# Side-chain changes in a minibinder against a GIY-YIG domain-containing protein

The target was a GIY-YIG domain-containing protein from Bacillales.

Target sequence: MNEHKQTRKQLAKQVSQTLRPMGVYQIENKINGKKLIGSSLYLDTVWNRHLFQLQMGGQHVNKELAQDWKTYGEDAFAFEILEQIKPKDEICTNPEDMKEYKQEIAVLEELWIEKLQPYGDQGYHKVPRTK

Starting binder sequence: SDEEIKAIVKIKLKELKELMSSDDEYVREQARFFYREYKKMFDTGDPNVSPEMLLFRIRDVIDHLEDYLAQ

This is the structural model for those sequences.
Amino acid sequence: MNEHKQTRKQLAKQVSQTLRPMGVYQIENKINGKKLIGSSLYLDTVWNRHLFQLQMGGQHVNKELAQDWKTYGEDAFAFEILEQIKPKDEICTNPEDMKEYKQEIAVLEELWIEKLQPYGDQGYHKVPRTK
Amino acid sequence: SDEEIKAIVKIKLKELKELMSSDDEYVREQARFFYREYKKMFDTGDPNVSPEMLLFRIRDVIDHLEDYLAQ
């Protein structure tokens, strides 16, 4: 009884601290080839967030992508994981580690944007101003 | 347990609800939209979304909105 109760509390705590797949992803409009590159600490839920914003009448931060969603429909779009990183451990007990992972995937996101050049007719990103 | 995970979900839903008071219009409206949708899932017990998955969906939204505010 008491041991079962403690084990269940330990599992729930472990789940609340468990790291998810993290890294860089792509959303592509297959009709026109335009890409949106992003990064997430939650690669297994980030697509669901985009779908809710676009399907359910939510406001999407990327206005051009939202307009193309209306024009081409959701079947035109595909989600793909471009790169994952492996955390040091499966459980995060230190908020500074989450900050470090966040910084790492942001750098990877910038590198993927540089590689894929998703601007203008190639994507949904704004051309950098400070060249 | 599911009951302990659900207690954590309640805490995270409260955090998401607090973002409705942001000075930023996008953050306010997104927090309102996702709170309504995820609160409904939590209250009705959607069989396709475990309490654990709902927890991570809420964390993803909070992270997104905090990133947007940090820009």

All structures and shifts in binding described here were predicted by computation, not measured.

## Variant 1: Q30R/M53I

Q30R in helix 2, paired with M53I in helix 3, scored far below the starting design, which remained the parent. Binder Q30 had hydrogen-bonded to target Q53 and the backbone of target Q59, while binder M53 only grazed target D44 and T45. The variant could not be placed reliably on the target. Arginine may have been too long for those hydrogen bonds, but the two changes were not separated.

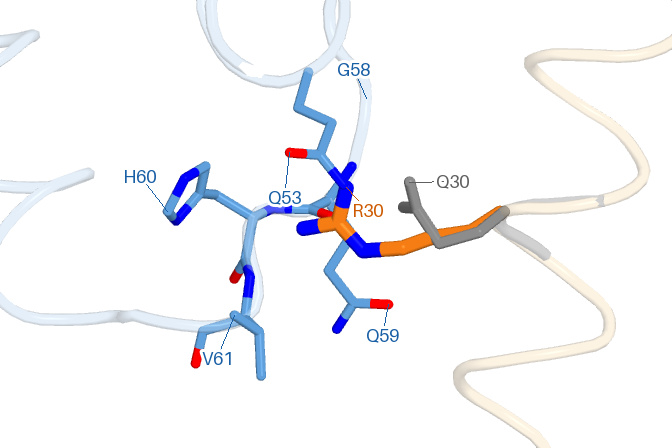
Q30R overlaid on the parent's pose, with the old side chain gray, the new one orange, and target Q53, G58, Q59, H60 and V61 blue. The close-ups each come from a single predicted structure, whose polar contacts are dashed; some don't hold up in repeat predictions, and the text doesn't count them.

## Variant 2: F34Y/M41L

With F34Y/M41L, both in helix 2, the binder scored below the parent. Y34 kept the phenylalanine's packing against target R49, F52 and Q53 and added a hydrogen bond to the R49 backbone. However, L41 lost methionine's contact with target F52, as did binder E37, and binder Y38 and R57 stopped hydrogen-bonding to target N48. The new bond apparently did not offset these losses.

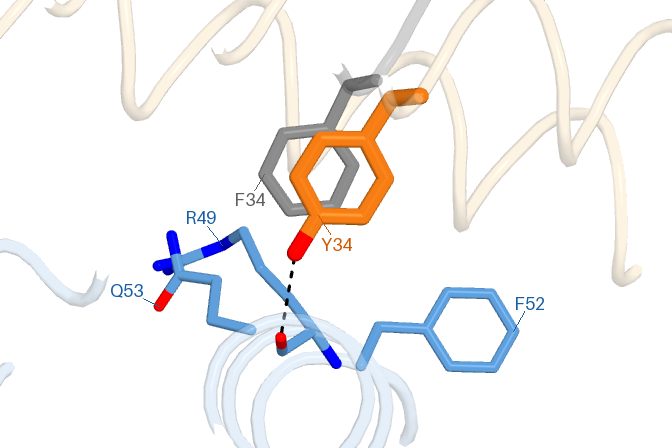
F34Y beside target R49, F52 and Q53.

## Variant 3: Y38L/M41L

Two leucines in helix 2, Y38L/M41L, scored far below the parent. Both original residues had rested against target F52, and Y38 had also hydrogen-bonded to target N48. No dependable binding arrangement emerged. Leucine has no hydroxyl and a shorter reach than either residue, so it probably left this patch poorly covered.

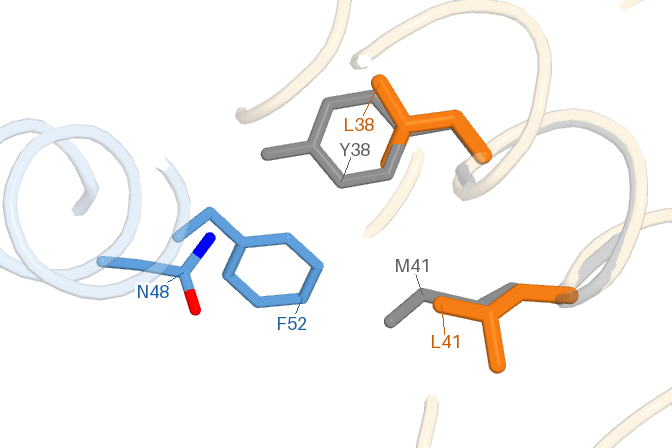
Y38L/M41L superimposed on the parent's pose near target N48 and F52.

## Variant 4: V61Y/D67S

The helix 3 pair V61Y/D67S scored far below the parent. Y61 extended valine's contact with target R49 to Q53, while S67 replaced a salt bridge to target K102 with a hydrogen bond. Binder F33, F34 and Y38 lost contacts with target F52, R49 and N48, respectively. The larger ring may have crowded helix 2, and the missing charge may have added to the cost.

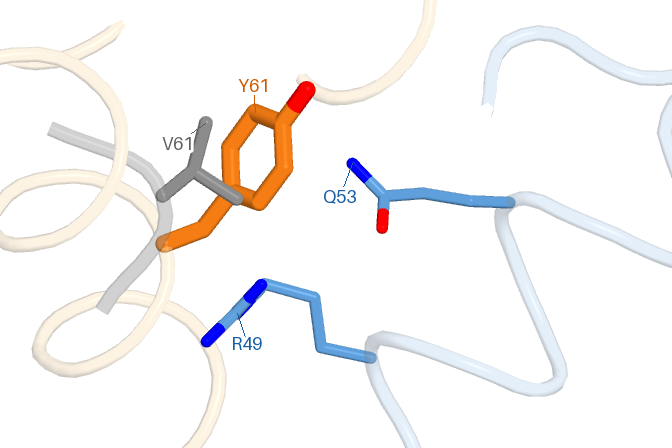
V61Y with target R49 and Q53.

## Variant 5: L19Y

A single change in helix 1, L19Y, scored above the parent and was carried forward. Neither side chain made a lasting contact with the target, although binder E4 gained packing against target R8. The contacts offered no direct explanation; an effect on how helix 1 settled was one possibility.

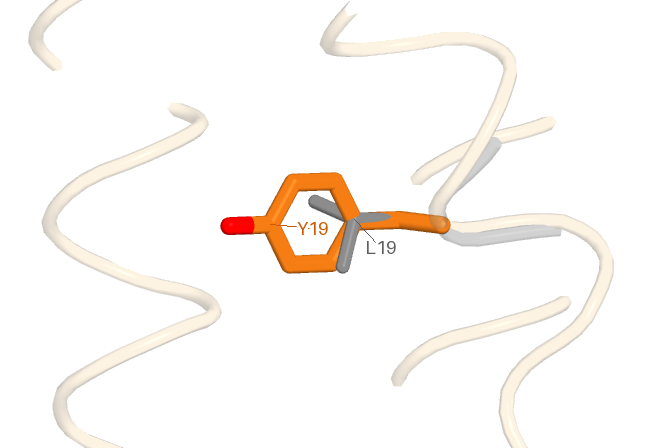
L19Y, with no target residue near enough to be drawn.

## Variant 6: F56T

F56T, in helix 3, scored far below the new parent. The phenylalanine had lain against target R20, and with threonine the complex was no longer predicted with confidence. A small, branched side chain probably could not replace the broad face that a ring offers to arginine.

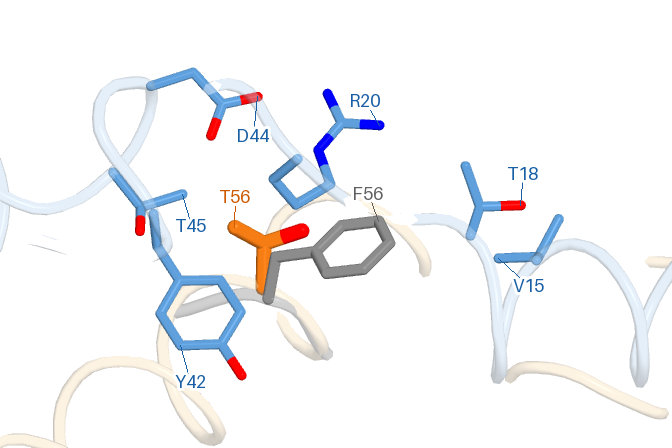
F56T laid onto the parent's pose, with target residues including R20, Y42 and T45.

## Variant 7: E4Y/D63Y

Placing tyrosines in helices 1 and 3, as E4Y/D63Y, gave a variant that scored far below the parent. Binder E4 had touched target R8 and A12, whereas Y4 kept only R8. Y63 exchanged a salt bridge to target K102 for packing against target L41, Y42 and K102. Each change removed an acid beside a basic target residue, so either could have been responsible.

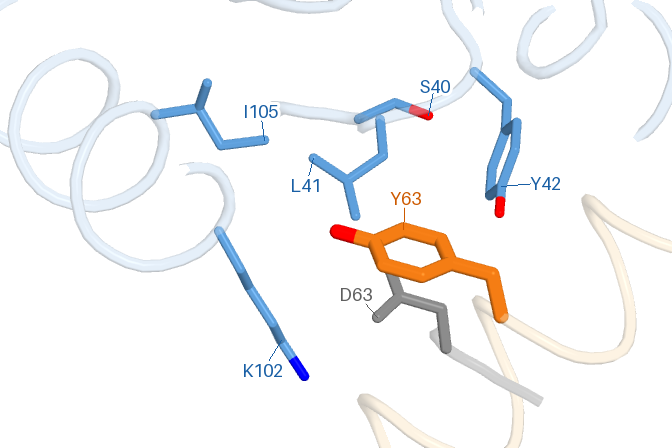
D63Y among target S40, L41, Y42, K102 and I105.

## Variant 8: S1E/D63F

S1E at the amino terminus, together with D63F in helix 3, scored below the parent. Position 1 only brushed the target before and after. F63 lay against target S40, L41, Y42 and K102, and binder I5 gained contact with target A12, but the salt bridges from binder positions 63 and 67 to K102 both disappeared. As with D63Y, charge pairing seemed more valuable here than aromatic packing, though neither ring was tested alone.

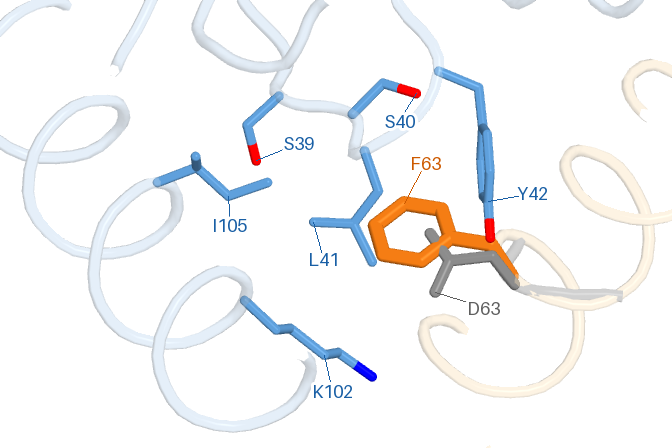
D63F with nearby target residues, including S40, L41, Y42 and K102.

## Variant 9: E29K/R59K

E29K/R59K, in helices 2 and 3, scored above the parent and replaced it. Position 29 stayed in marginal contact with target Q59. Binder K59 kept arginine's hydrogen bond to the target S16 backbone and its packing against target Y42, but no longer packed against S16. These small differences did not explain the gain, and neither change could be credited alone.

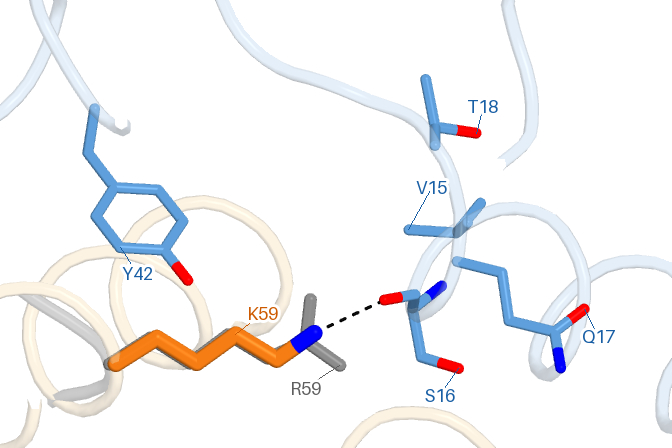
R59K beside target V15, S16, Q17, T18 and Y42.

## Variant 10: R36K/M53R

Combining R36K in helix 2 with M53R in helix 3 scored about level with the parent, which was retained. Position 36 had no persistent target contact in either form, and R53 gave up methionine's faint contact with target D44 and T45. Binder D60 picked up packing against T45. Both changed positions appeared peripheral to the interface.

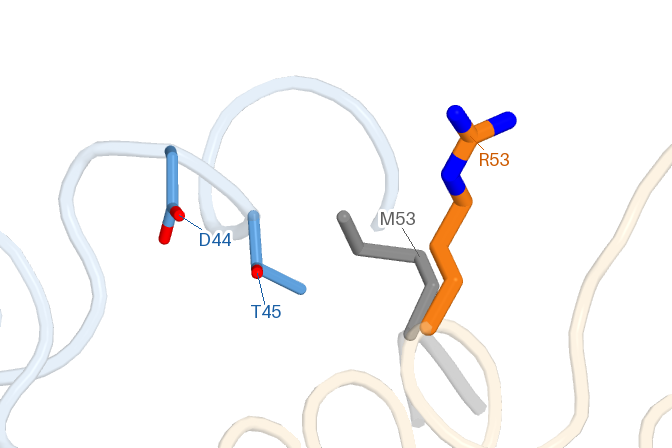
M53R near target D44 and T45.

## Variant 11: Q30N/R32K

The helix 2 changes Q30N/R32K scored above the parent, and both were kept. N30 preserved the hydrogen bonds to target Q53 and the target Q59 backbone, while position 32 formed no stable target contact either way. Binder F33 gained packing against target G57. The shorter amide may have let the helix sit more snugly against this target loop, although a contribution from R32K could not be excluded.

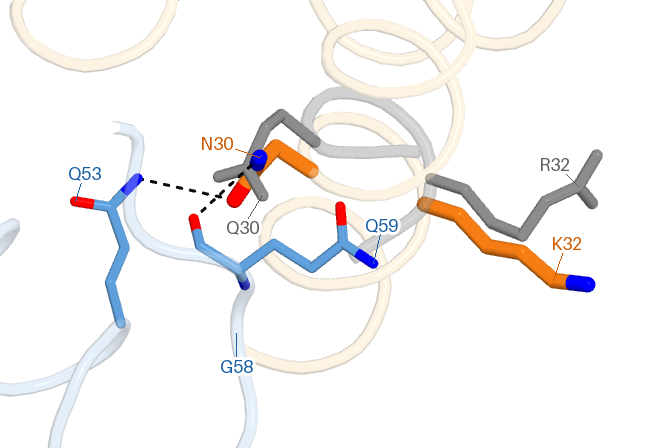
Q30N/R32K with target Q53, G58 and Q59.

## Variant 12: D67Y

On its own, D67Y in helix 3 scored far below the parent. The aspartate had formed a salt bridge with target K102, and the tyrosine variant had no reliable placement. Together with the variant containing D67S, this suggested that the negative charge mattered, though tyrosine's bulk could also have interfered.

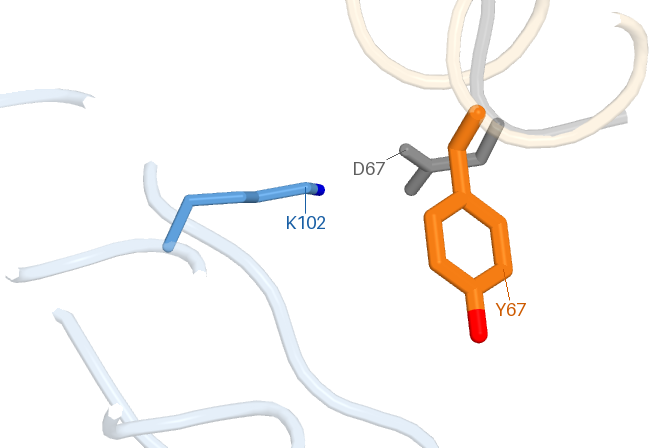
D67Y overlaid on the parent's pose beside target K102.

## Variant 13: N30H

N30H, in helix 2, scored far below the parent. Asparagine had linked target Q53 and the target Q59 backbone through hydrogen bonds; with histidine, the binding arrangement became uncertain. Histidine can also hydrogen-bond, but its rigid ring probably could not match the geometry available to either amide.

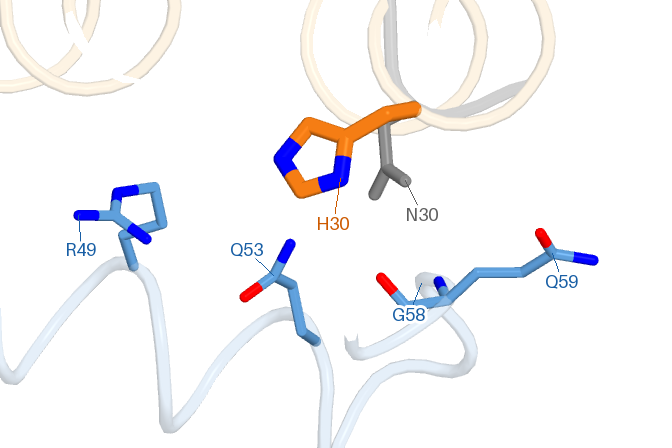
N30H superimposed on the parent's pose with target R49, Q53, G58 and Q59.

## Variant 14: F56Y

Adding a hydroxyl in helix 3 through F56Y scored roughly even with the parent and was not adopted. Y56 retained packing against target R20 and Y42 and added a hydrogen bond to the target V15 backbone. Meanwhile, binder E4 and I5 lost packing against target K9 and A12, and binder E52 lost its salt bridge to R20. Gains and losses may have cancelled, and the contrast with F56T pointed to the ring as the useful feature.

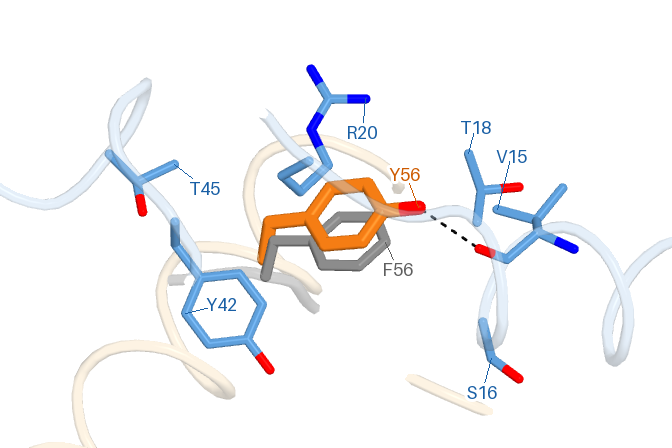
F56Y among target residues including V15, R20 and Y42.

## Variant 15: E4D/D60M

With E4D in helix 1 and D60M in helix 3, the design scored far below the parent. Binder E4 had rested against target R8 and K9 and hydrogen-bonded to the K9 backbone. Binder D60 had contacted target Y42 and formed a salt bridge with target R49. No trustworthy complex was obtained. Losing that bridge was a plausible cause, but shortening E4 may also have mattered.

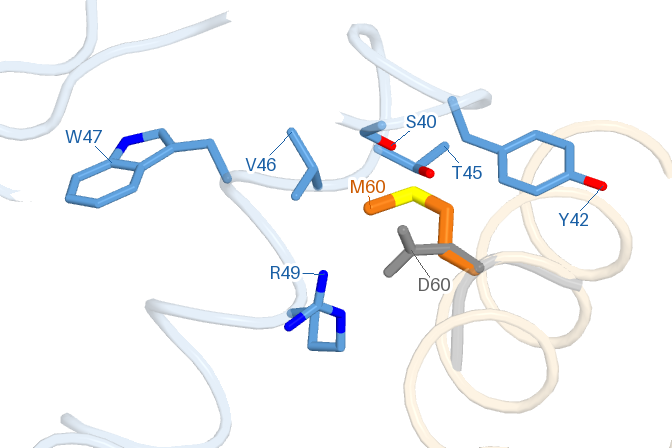
D60M laid onto the parent's pose, with target residues including Y42, T45 and R49.

## Variant 16: N30Y/D67T

N30Y/D67T, spanning helices 2 and 3, scored far below the parent. It removed both the amide that had bonded to target Q53 and Q59 and an acid paired with target K102, and the binder's position could not be established. Either loss could have sufficed, given the earlier results at these positions.

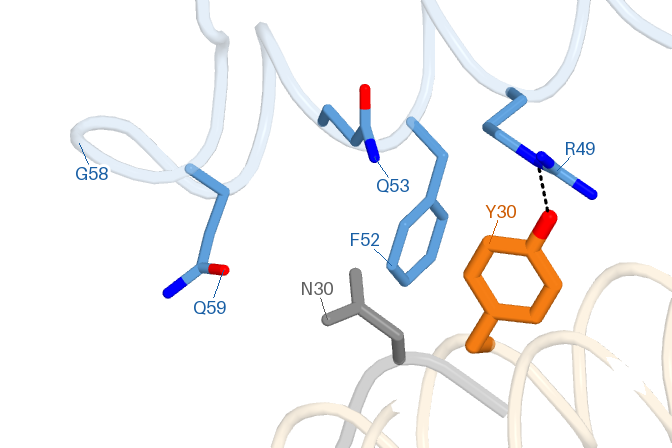
N30Y with target R49, F52, Q53, G58 and Q59.

## The final design

The best design was variant 11, carrying L19Y/E29K/Q30N/R32K/R59K. It scored far above the starting design, and its interface was predicted with confidence.

Final binder sequence: SDEEIKAIVKIKLKELKEYMSSDDEYVRKNAKFFYREYKKMFDTGDPNVSPEMLLFRIKDVIDHLEDYLAQ

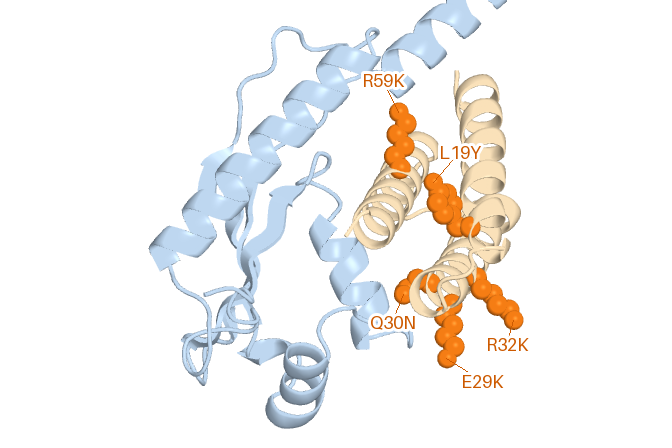
The whole final complex, with the target pale blue, the binder pale orange, and side chains that differ from the start as orange spheres.

## What the target wanted from a binder

On helix 2, the predictions favored an amide at position 30 for target Q53 and the Q59 backbone, with asparagine in the best design. Binder F33, F34, Y38 and M41 supplied large side chains around target F52, with Y38 also hydrogen-bonding to target N48. On helix 3, they favored an aromatic ring at 56 against target R20 and Y42, and acids facing the target's basic residues: D60 for R49, and D63 and D67 for K102. Support for positions 34, 38, 41, 60 and 63 came from paired changes, and F33 was never varied.

The predictions argued against bulky residues at 30, a small residue at 56, leucines at 38 and 41, and trading salt bridges for extra packing. The predicted gains came from variants that preserved the central contacts, using conservative changes within the interface and substitutions at or beyond its edge.